# Substitutions in a nanobody against a secreted Xanthomonas protein

The target was a secreted protein from Xanthomonas, possibly represented here by a single domain.

Target sequence: MKLAVSLATLLLSSGASAFGSVVPTQFVGHWAGSPDACDSDADDLVLRVGASHISYWQSEGPIRAVVSRGQNEFALIAELTGEGETWLATARFTLSADGQRLVDSTSVPGQETVRYRCPVAGDTRPN

The site comprised strands and loops that mixed acidic residues (D44, E83, E85) with aromatic and aliphatic ones (L45, Y56, W57, L80, W87). The binder was a 113-residue nanobody, with residues numbered sequentially along each chain.

Starting nanobody: DVQLQASGGGSVQAGGSLRLSCVASQNISRFPALGWYRQVPGSQRERVALIRDDKTEYAGSVEGRFTISRDNAKNSIYLQMNNLKPEDSAVYYCRALRNTPYWGQGTQVTVSS

All structures and binding effects described here were computed, and none was measured. Each step was compared with the baseline, the best design up to that point, which was initially the starting nanobody.

## Step 1: Y102Q

With Y102Q, the binder was predicted to hold the target far less firmly. Its CDR3 residue Y102 had rested against the target's S107, and the variant had no reliable pose. Glutamine may have lacked the broad packing surface of the ring, so tyrosine stayed.

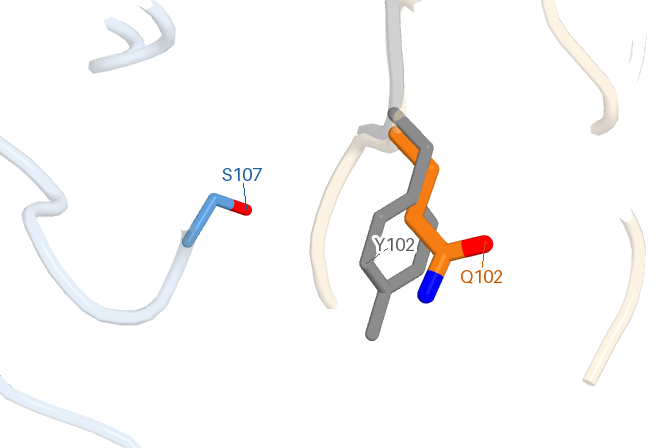
Y102Q beside the target's S107, with the old side chain gray, the new one orange and target residues blue. Here and below, any dashes link polar atoms that lie close in one sampled model; the text goes by what most predictions agree on, which may be fewer bonds.

## Step 2: P32I/L97S/N99Y

Following P32I/L97S/N99Y, the binder was expected to bind much less tightly, and the set was dropped. P32 in CDR1 had lain against the target's W57, Q58 and E83; in CDR3, L97 had touched the target's D44, and N99 its Y56 and L80. The variant could not be placed with confidence, and no single substitution could be blamed.

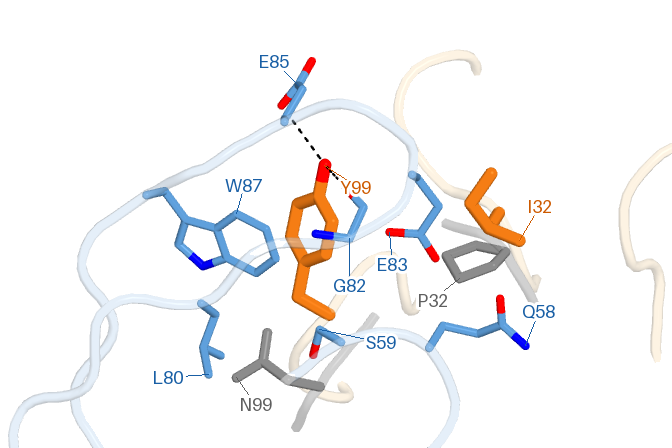
N99Y and P32I among target residues including Q58, L80, E83 and W87.

## Step 3: A33V/R52K/R95L

When the binder underwent A33V/R52K/R95L, its complex was predicted to form far more readily, making this the new baseline. V33 in CDR1 still touched the target's W57. K52 in CDR2 kept arginine's contact with W57 and salt bridge to D44, but lost a hydrogen bond to the target's A42 backbone. L95 in CDR3 gave up its position's salt bridge to D44 and had no steady partner.

Elsewhere, the binder's framework residues Y37 and W103 gained packing against the target's L45, and its N99 hydrogen-bonded to the target's W87. The benefit may therefore have come from a better overall seating.

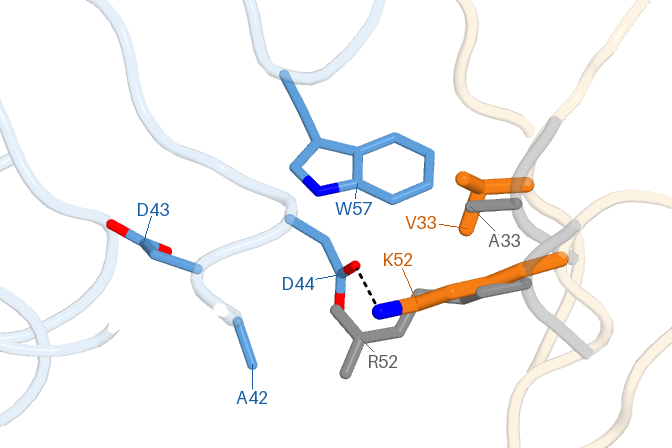
R52K and A33V near the target's A42, D44 and W57.

## Step 4: L50I/P101E/Y102R

Carrying L50I/P101E/Y102R, the binder formed a far weaker modelled interaction, with no dependable pose, and was set aside. L50 in CDR2 had touched the target's D44, P101 in CDR3 its L45 and T113, and Y102 its S107. Placing charges at two packing positions was one plausible cause.

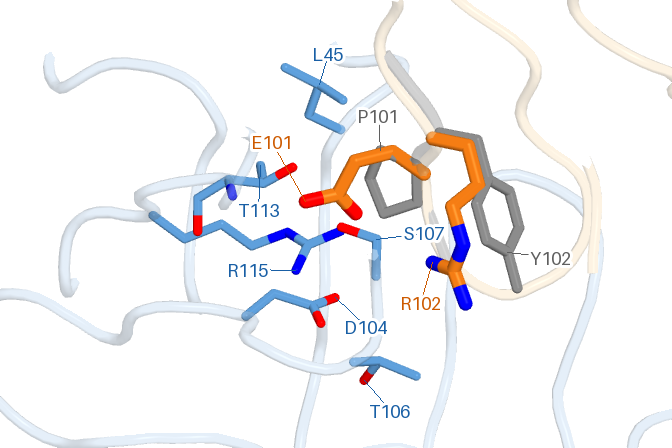
P101E and Y102R laid onto the earlier pose, near the target's L45, S107 and T113.

## Step 5: L95R

With L95R, the predicted hold on the target was far weaker, so leucine stayed. Arginine restored the salt bridge to the target's D44, but the binder's Y37 and W103 left the target's L45, and its N99 lost the hydrogen bond to W87. This reversal isolated leucine's value in this background and suggested that one salt bridge could cost more in surrounding contacts than it returned.

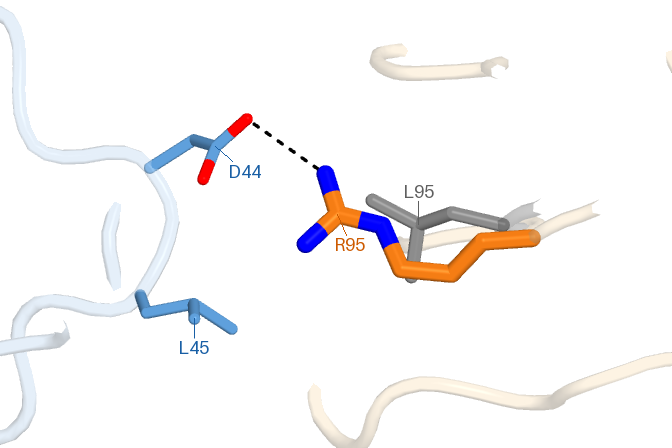
L95R beside the target's D44 and L45.

## Step 6: L50P/D53E/L97W/R98K

Following L50P/D53E/L97W/R98K, computed binding was much looser, with no trustworthy pose, and the baseline stood. L50 and L97 had touched the target's D44, while D53 in CDR2 had sat near the like-charged E83. R98 in CDR3 had formed a salt bridge with the target's E85 and lain against its W87. Although both charges were conserved, proline could have distorted the backbone or tryptophan crowded the interface.

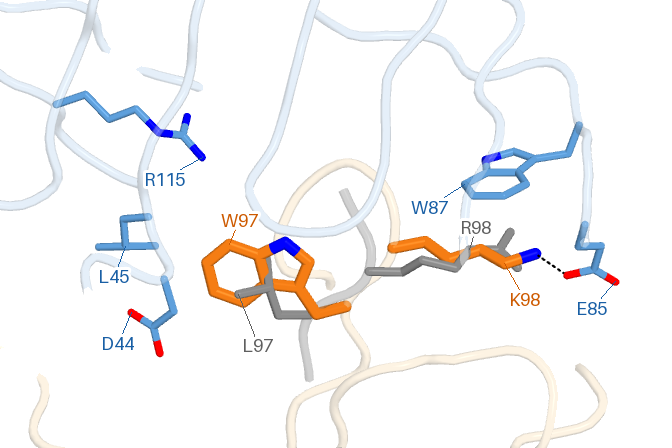
R98K and L97W near the target's D44, E85 and W87.

## Step 7: L50Y/R98H/P101L

After L50Y/R98H/P101L, the complex was expected to form far less readily, and none of these was kept. The binder's placement became uncertain. Histidine, shorter and mostly neutral, was probably a poor partner for the target's E85, but the larger side chains introduced near its D44 and L45 could also have contributed.

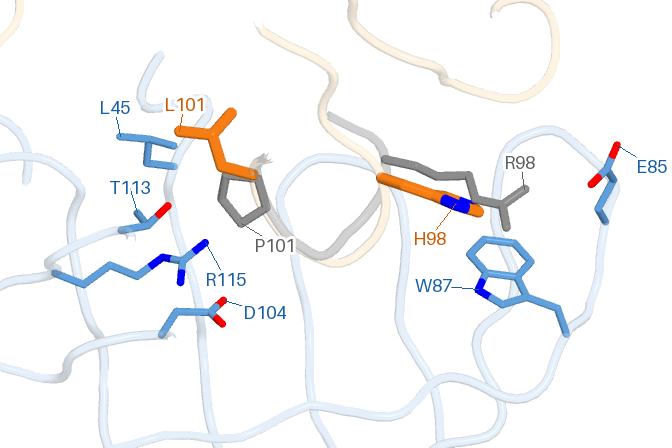
P101L and R98H near the target's L45, E85, W87 and T113.

## Step 8: R98M/N99M/Y102H

Carrying R98M/N99M/Y102H, the binder had a far weaker predicted interaction and no convincing pose, so the baseline remained. Methionine could reproduce neither R98's salt bridge to the target's E85 nor the hydrogen bonding of N99's amide near its W87. Histidine also shrank the ring that had met the target's S107.

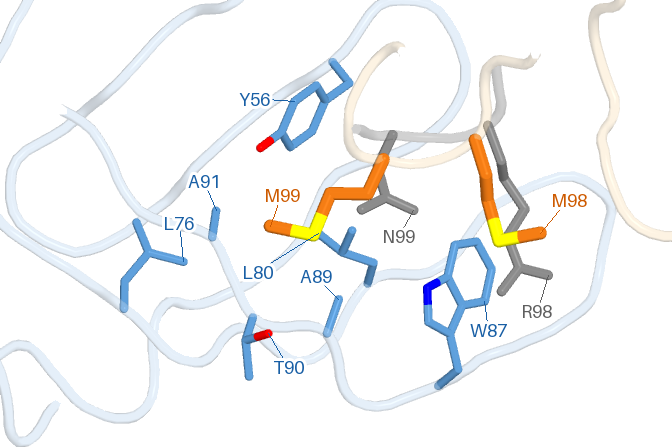
N99M and R98M near the target's Y56, L80 and W87.

## Step 9: S29F/P32F/K52R

With S29F/P32F/K52R, the binder was predicted to hold the target less firmly and was not retained. Neither new CDR1 phenylalanine found a steady partner, whereas P32 had touched the target's E83. R52 abandoned lysine's contacts with the target's D44 and W57 for a hydrogen bond to Q58 and a salt bridge to E83.

The binder's F31 reached the target's E85, its Y37 bonded to D44, and its D53 no longer sat near E83. These apparent gains left the decline without a clear explanation.

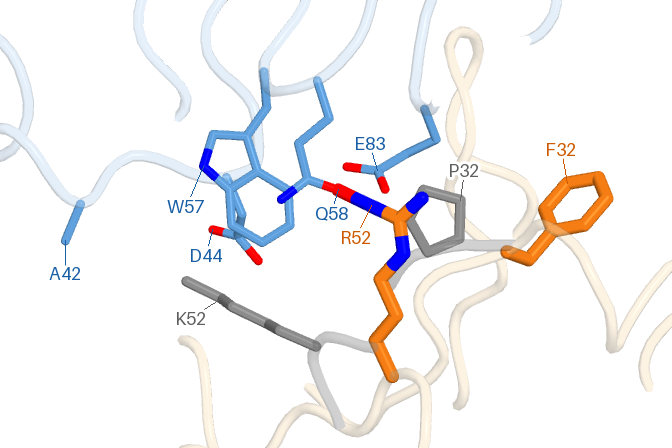
K52R and P32F near the target's D44, W57, Q58 and E83.

## Step 10: K52T

Following K52T, the binder was expected to bind far less tightly, and lysine stayed. No reliable pose emerged. Short, neutral threonine could not replace the salt bridge to the target's D44, which this baseline, with leucine at binder position 95, may have particularly needed.

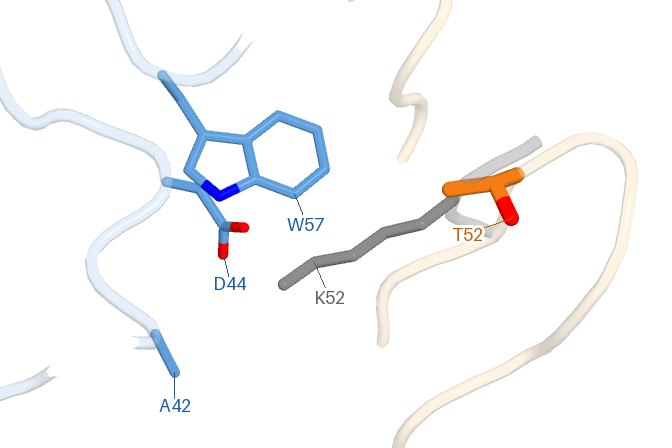
K52T laid onto the earlier pose, near the target's A42, D44 and W57.

## Step 11: R98A

When the binder underwent R98A, its modelled complex formed far less readily, so arginine was retained. Alanine lost both the salt bridge to the target's E85 and the packing against its W87, and the binder's neighboring N99 lost its hydrogen bond to W87. Arginine evidently suited this spot, probably because one long side chain served both an acid and an aromatic ring.

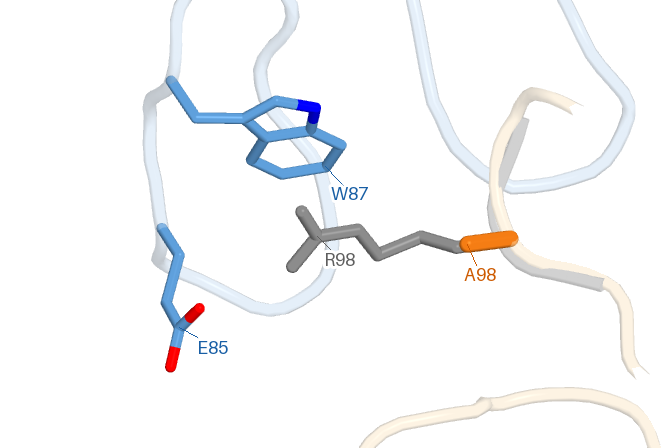
R98A beside the target's E85 and W87.

## Step 12: L50Y/D53W/N99K

Carrying L50Y/D53W/N99K, the binder made a much weaker computed interaction and was discarded, its pose unresolved. D53W removed a like charge near the target's E83, but the set also added two bulky rings to CDR2. It further placed lysine where N99 had met the target's Y56, L80 and W87, a largely nonpolar patch likely to disfavor a charge.

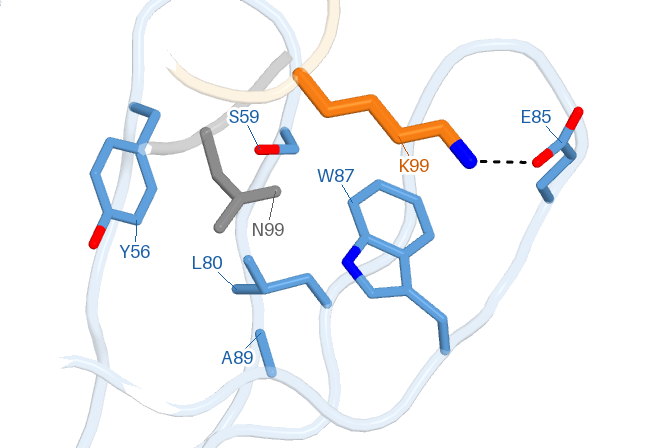
N99K near the target's Y56, L80 and W87.

## Step 13: V33A

With V33A, the binder was predicted to hold the target more firmly and became the baseline. Alanine kept the contact with the target's W57, the binder's L97 now reached that ring too, and its Y37 gained a hydrogen bond to the target's D44. The smaller side chain may have allowed a closer approach. Valine had thus probably not driven the gain in step 3.

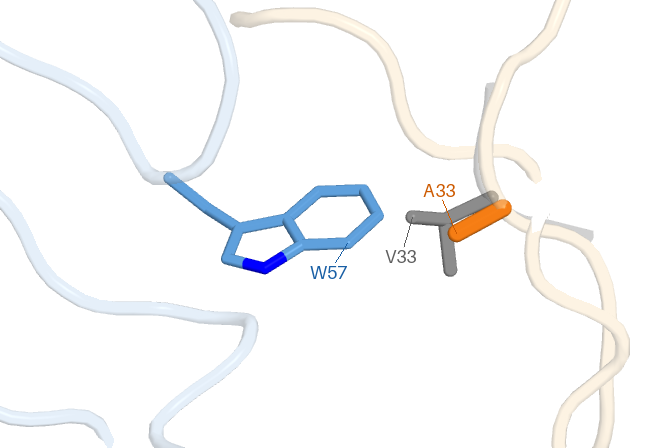
V33A beside the target's W57.

## Step 14: K52T/L95R/L97G/P101I

Following K52T/L95R/L97G/P101I, predicted binding was tighter, and all four entered the baseline. T52 kept contact with the target's W57 but lost the salt bridge to D44. R95 now engaged D44 through a salt bridge, packing and a hydrogen bond to its backbone. G97 gave up leucine's contacts with D44 and W57, while I101 touched the target's L45 but no longer T113. The binder's P32 gained contact with the target's Q58, and its E57 no longer lay close to the like-charged D44.

K52T and L95R had each been strongly unfavorable alone in an earlier background. Together they may have handed D44 from one basic residue to another, perhaps with glycine making room, although no variant separated these effects.

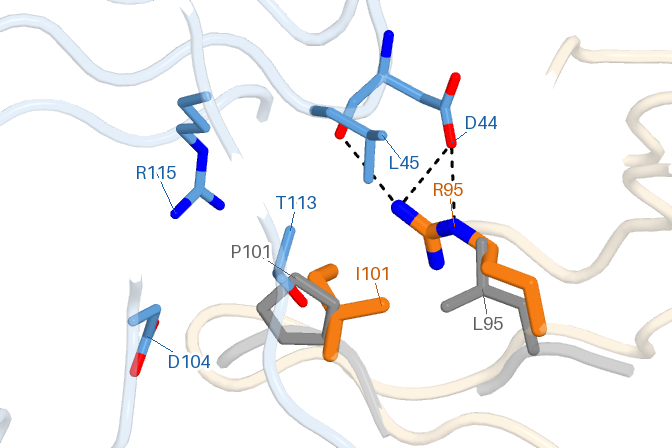
P101I and L95R near the target's D44, L45 and T113.

## Step 15: P32E/E57V/R98E/I101R

After P32E/E57V/R98E/I101R, the complex was predicted to form far less readily, with no credible pose, and the set was rejected. R98E put an acid where the target's E85 had met a base, and I101R put a charge where its L45 had met hydrocarbon. Either could have been disruptive. The binder's P32 had touched the target's Q58, while its E57 had only grazed A42.

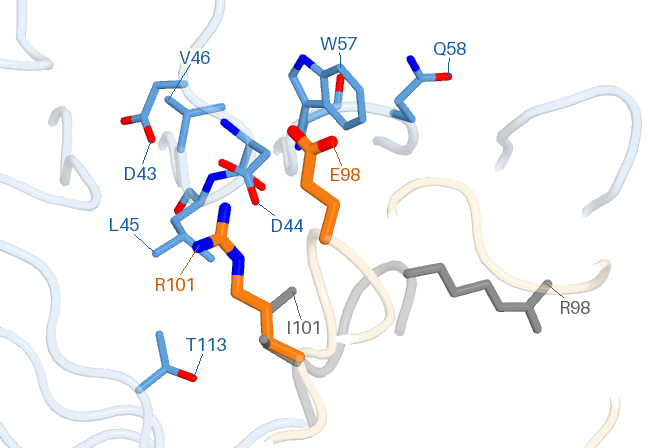
I101R and R98E laid onto the earlier pose, with target residues including D44, L45, W57 and T113.

## Step 16: T52R/R95A/T100N/I101N

Carrying T52R/R95A/T100N/I101N, the binder had a far weaker expected interaction and could not be positioned reliably, leaving the baseline unchanged. Alanine removed R95's grip on the target's D44, and asparagine made the partner of its L45 polar. Arginine at binder position 52, by the target's W57, did not rescue the set. The binder's T100 had only brushed the target's T90, T106 and S107.

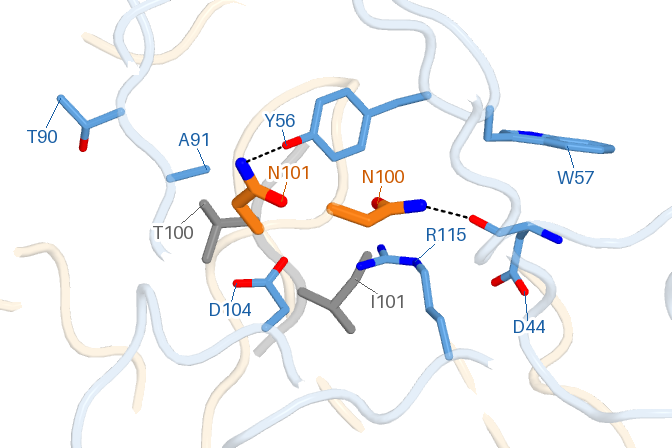
I101N and T100N with target residues including D44, T90 and D104.

## Step 17: P32K/A33V/L50I

With P32K/A33V/L50I, the modelled hold was far weaker, and the variant was dropped. K32 formed a salt bridge with the target's E85 in place of proline's contact with Q58. V33 lost the target's W57, and I50 touched that ring instead of D44. The binder's Q44 reached the target's S34, but its Y37 left L45, and its R95 lost both packing and the backbone hydrogen bond at D44. The new charge pair apparently could not offset this shift.

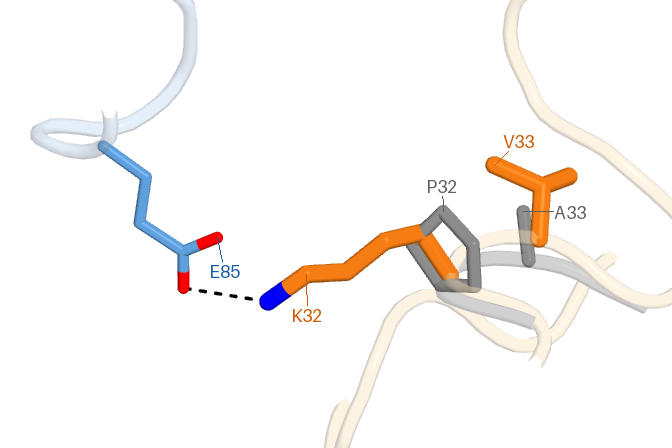
P32K and A33V, with the old binder laid onto the new pose and the target's E85 drawn.

## Step 18: I101L

Following I101L, the binder was expected to bind less tightly, so isoleucine stayed. Leucine still touched the target's L45, and its backbone gained a hydrogen bond to S107. The binder's R47 gained packing against the target's D44, while its R95 lost it. The contacts did not clearly explain the decline, though isoleucine's branching may have shaped CDR3 more favorably.

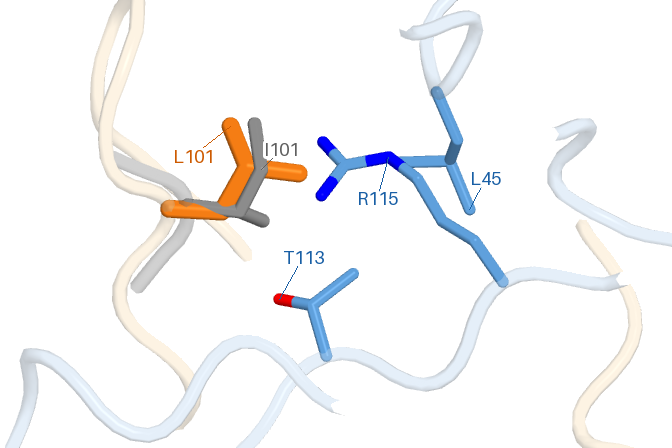
I101L near the target's L45, T113 and R115.

## Step 19: R95K/R98L/T100S/Y102L

When the binder underwent R95K/R98L/T100S/Y102L, its complex was predicted to form far less readily, and the baseline stood. The pose was again uncertain. Lysine kept the charge facing the target's D44 with less capacity for hydrogen bonding, while the leucines removed the partner of its E85 and the ring against its S107. T100S altered only a marginal contact.

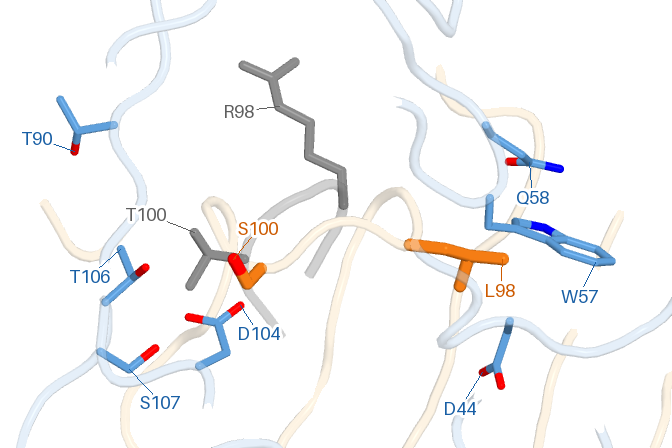
R98L and T100S with target residues including W57, T90, T106 and S107.

## The resulting design

The best design came from step 14 and was predicted to bind far better than the start. Its net substitutions were R52T/L97G/P101I, positions 33 and 95 having returned to their original residues.

Final nanobody: DVQLQASGGGSVQAGGSLRLSCVASQNISRFPALGWYRQVPGSQRERVALITDDKTEYAGSVEGRFTISRDNAKNSIYLQMNNLKPEDSAVYYCRAGRNTIYWGQGTQVTVSS

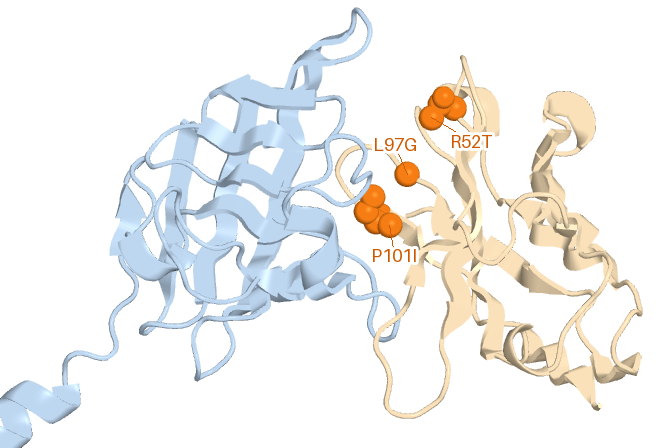
The final complex, with the target pale blue, the binder pale orange and side chains that differ from the start as orange spheres.

## What the predictions favor

The predictions favored a binder that answered the target's D44 and E85 with well-placed positive charges. At E85, arginine at binder position 98 also lay against the target's W87, and every variant lacking it fared far worse. D44 was finally held by the binder's R95 and framework R47, with a hydrogen bond from Y37 and packing from L50. Lysine at 52 or arginine at 95 served it in different backgrounds, so these positions were best judged together.

The target's L45 suited hydrophobic packing from the binder's Y37, W103 and I101, with isoleucine preferred to leucine. Its W57 suited small neighbors, with alanine preferred to valine at binder position 33 and threonine accommodated at 52 in the final background. The models also favored keeping the binder's Y102 against the target's S107 and, on evidence from combined substitutions, N99 against Y56, L80 and W87.

The choices to avoid were removing R98, taking away a basic partner of D44 without a replacement, and adding salt bridges at the expense of packing around L45. Charged or polar residues at binder position 101 and aromatic rings at 50 also appeared unfavorable, although they were tried only alongside other substitutions.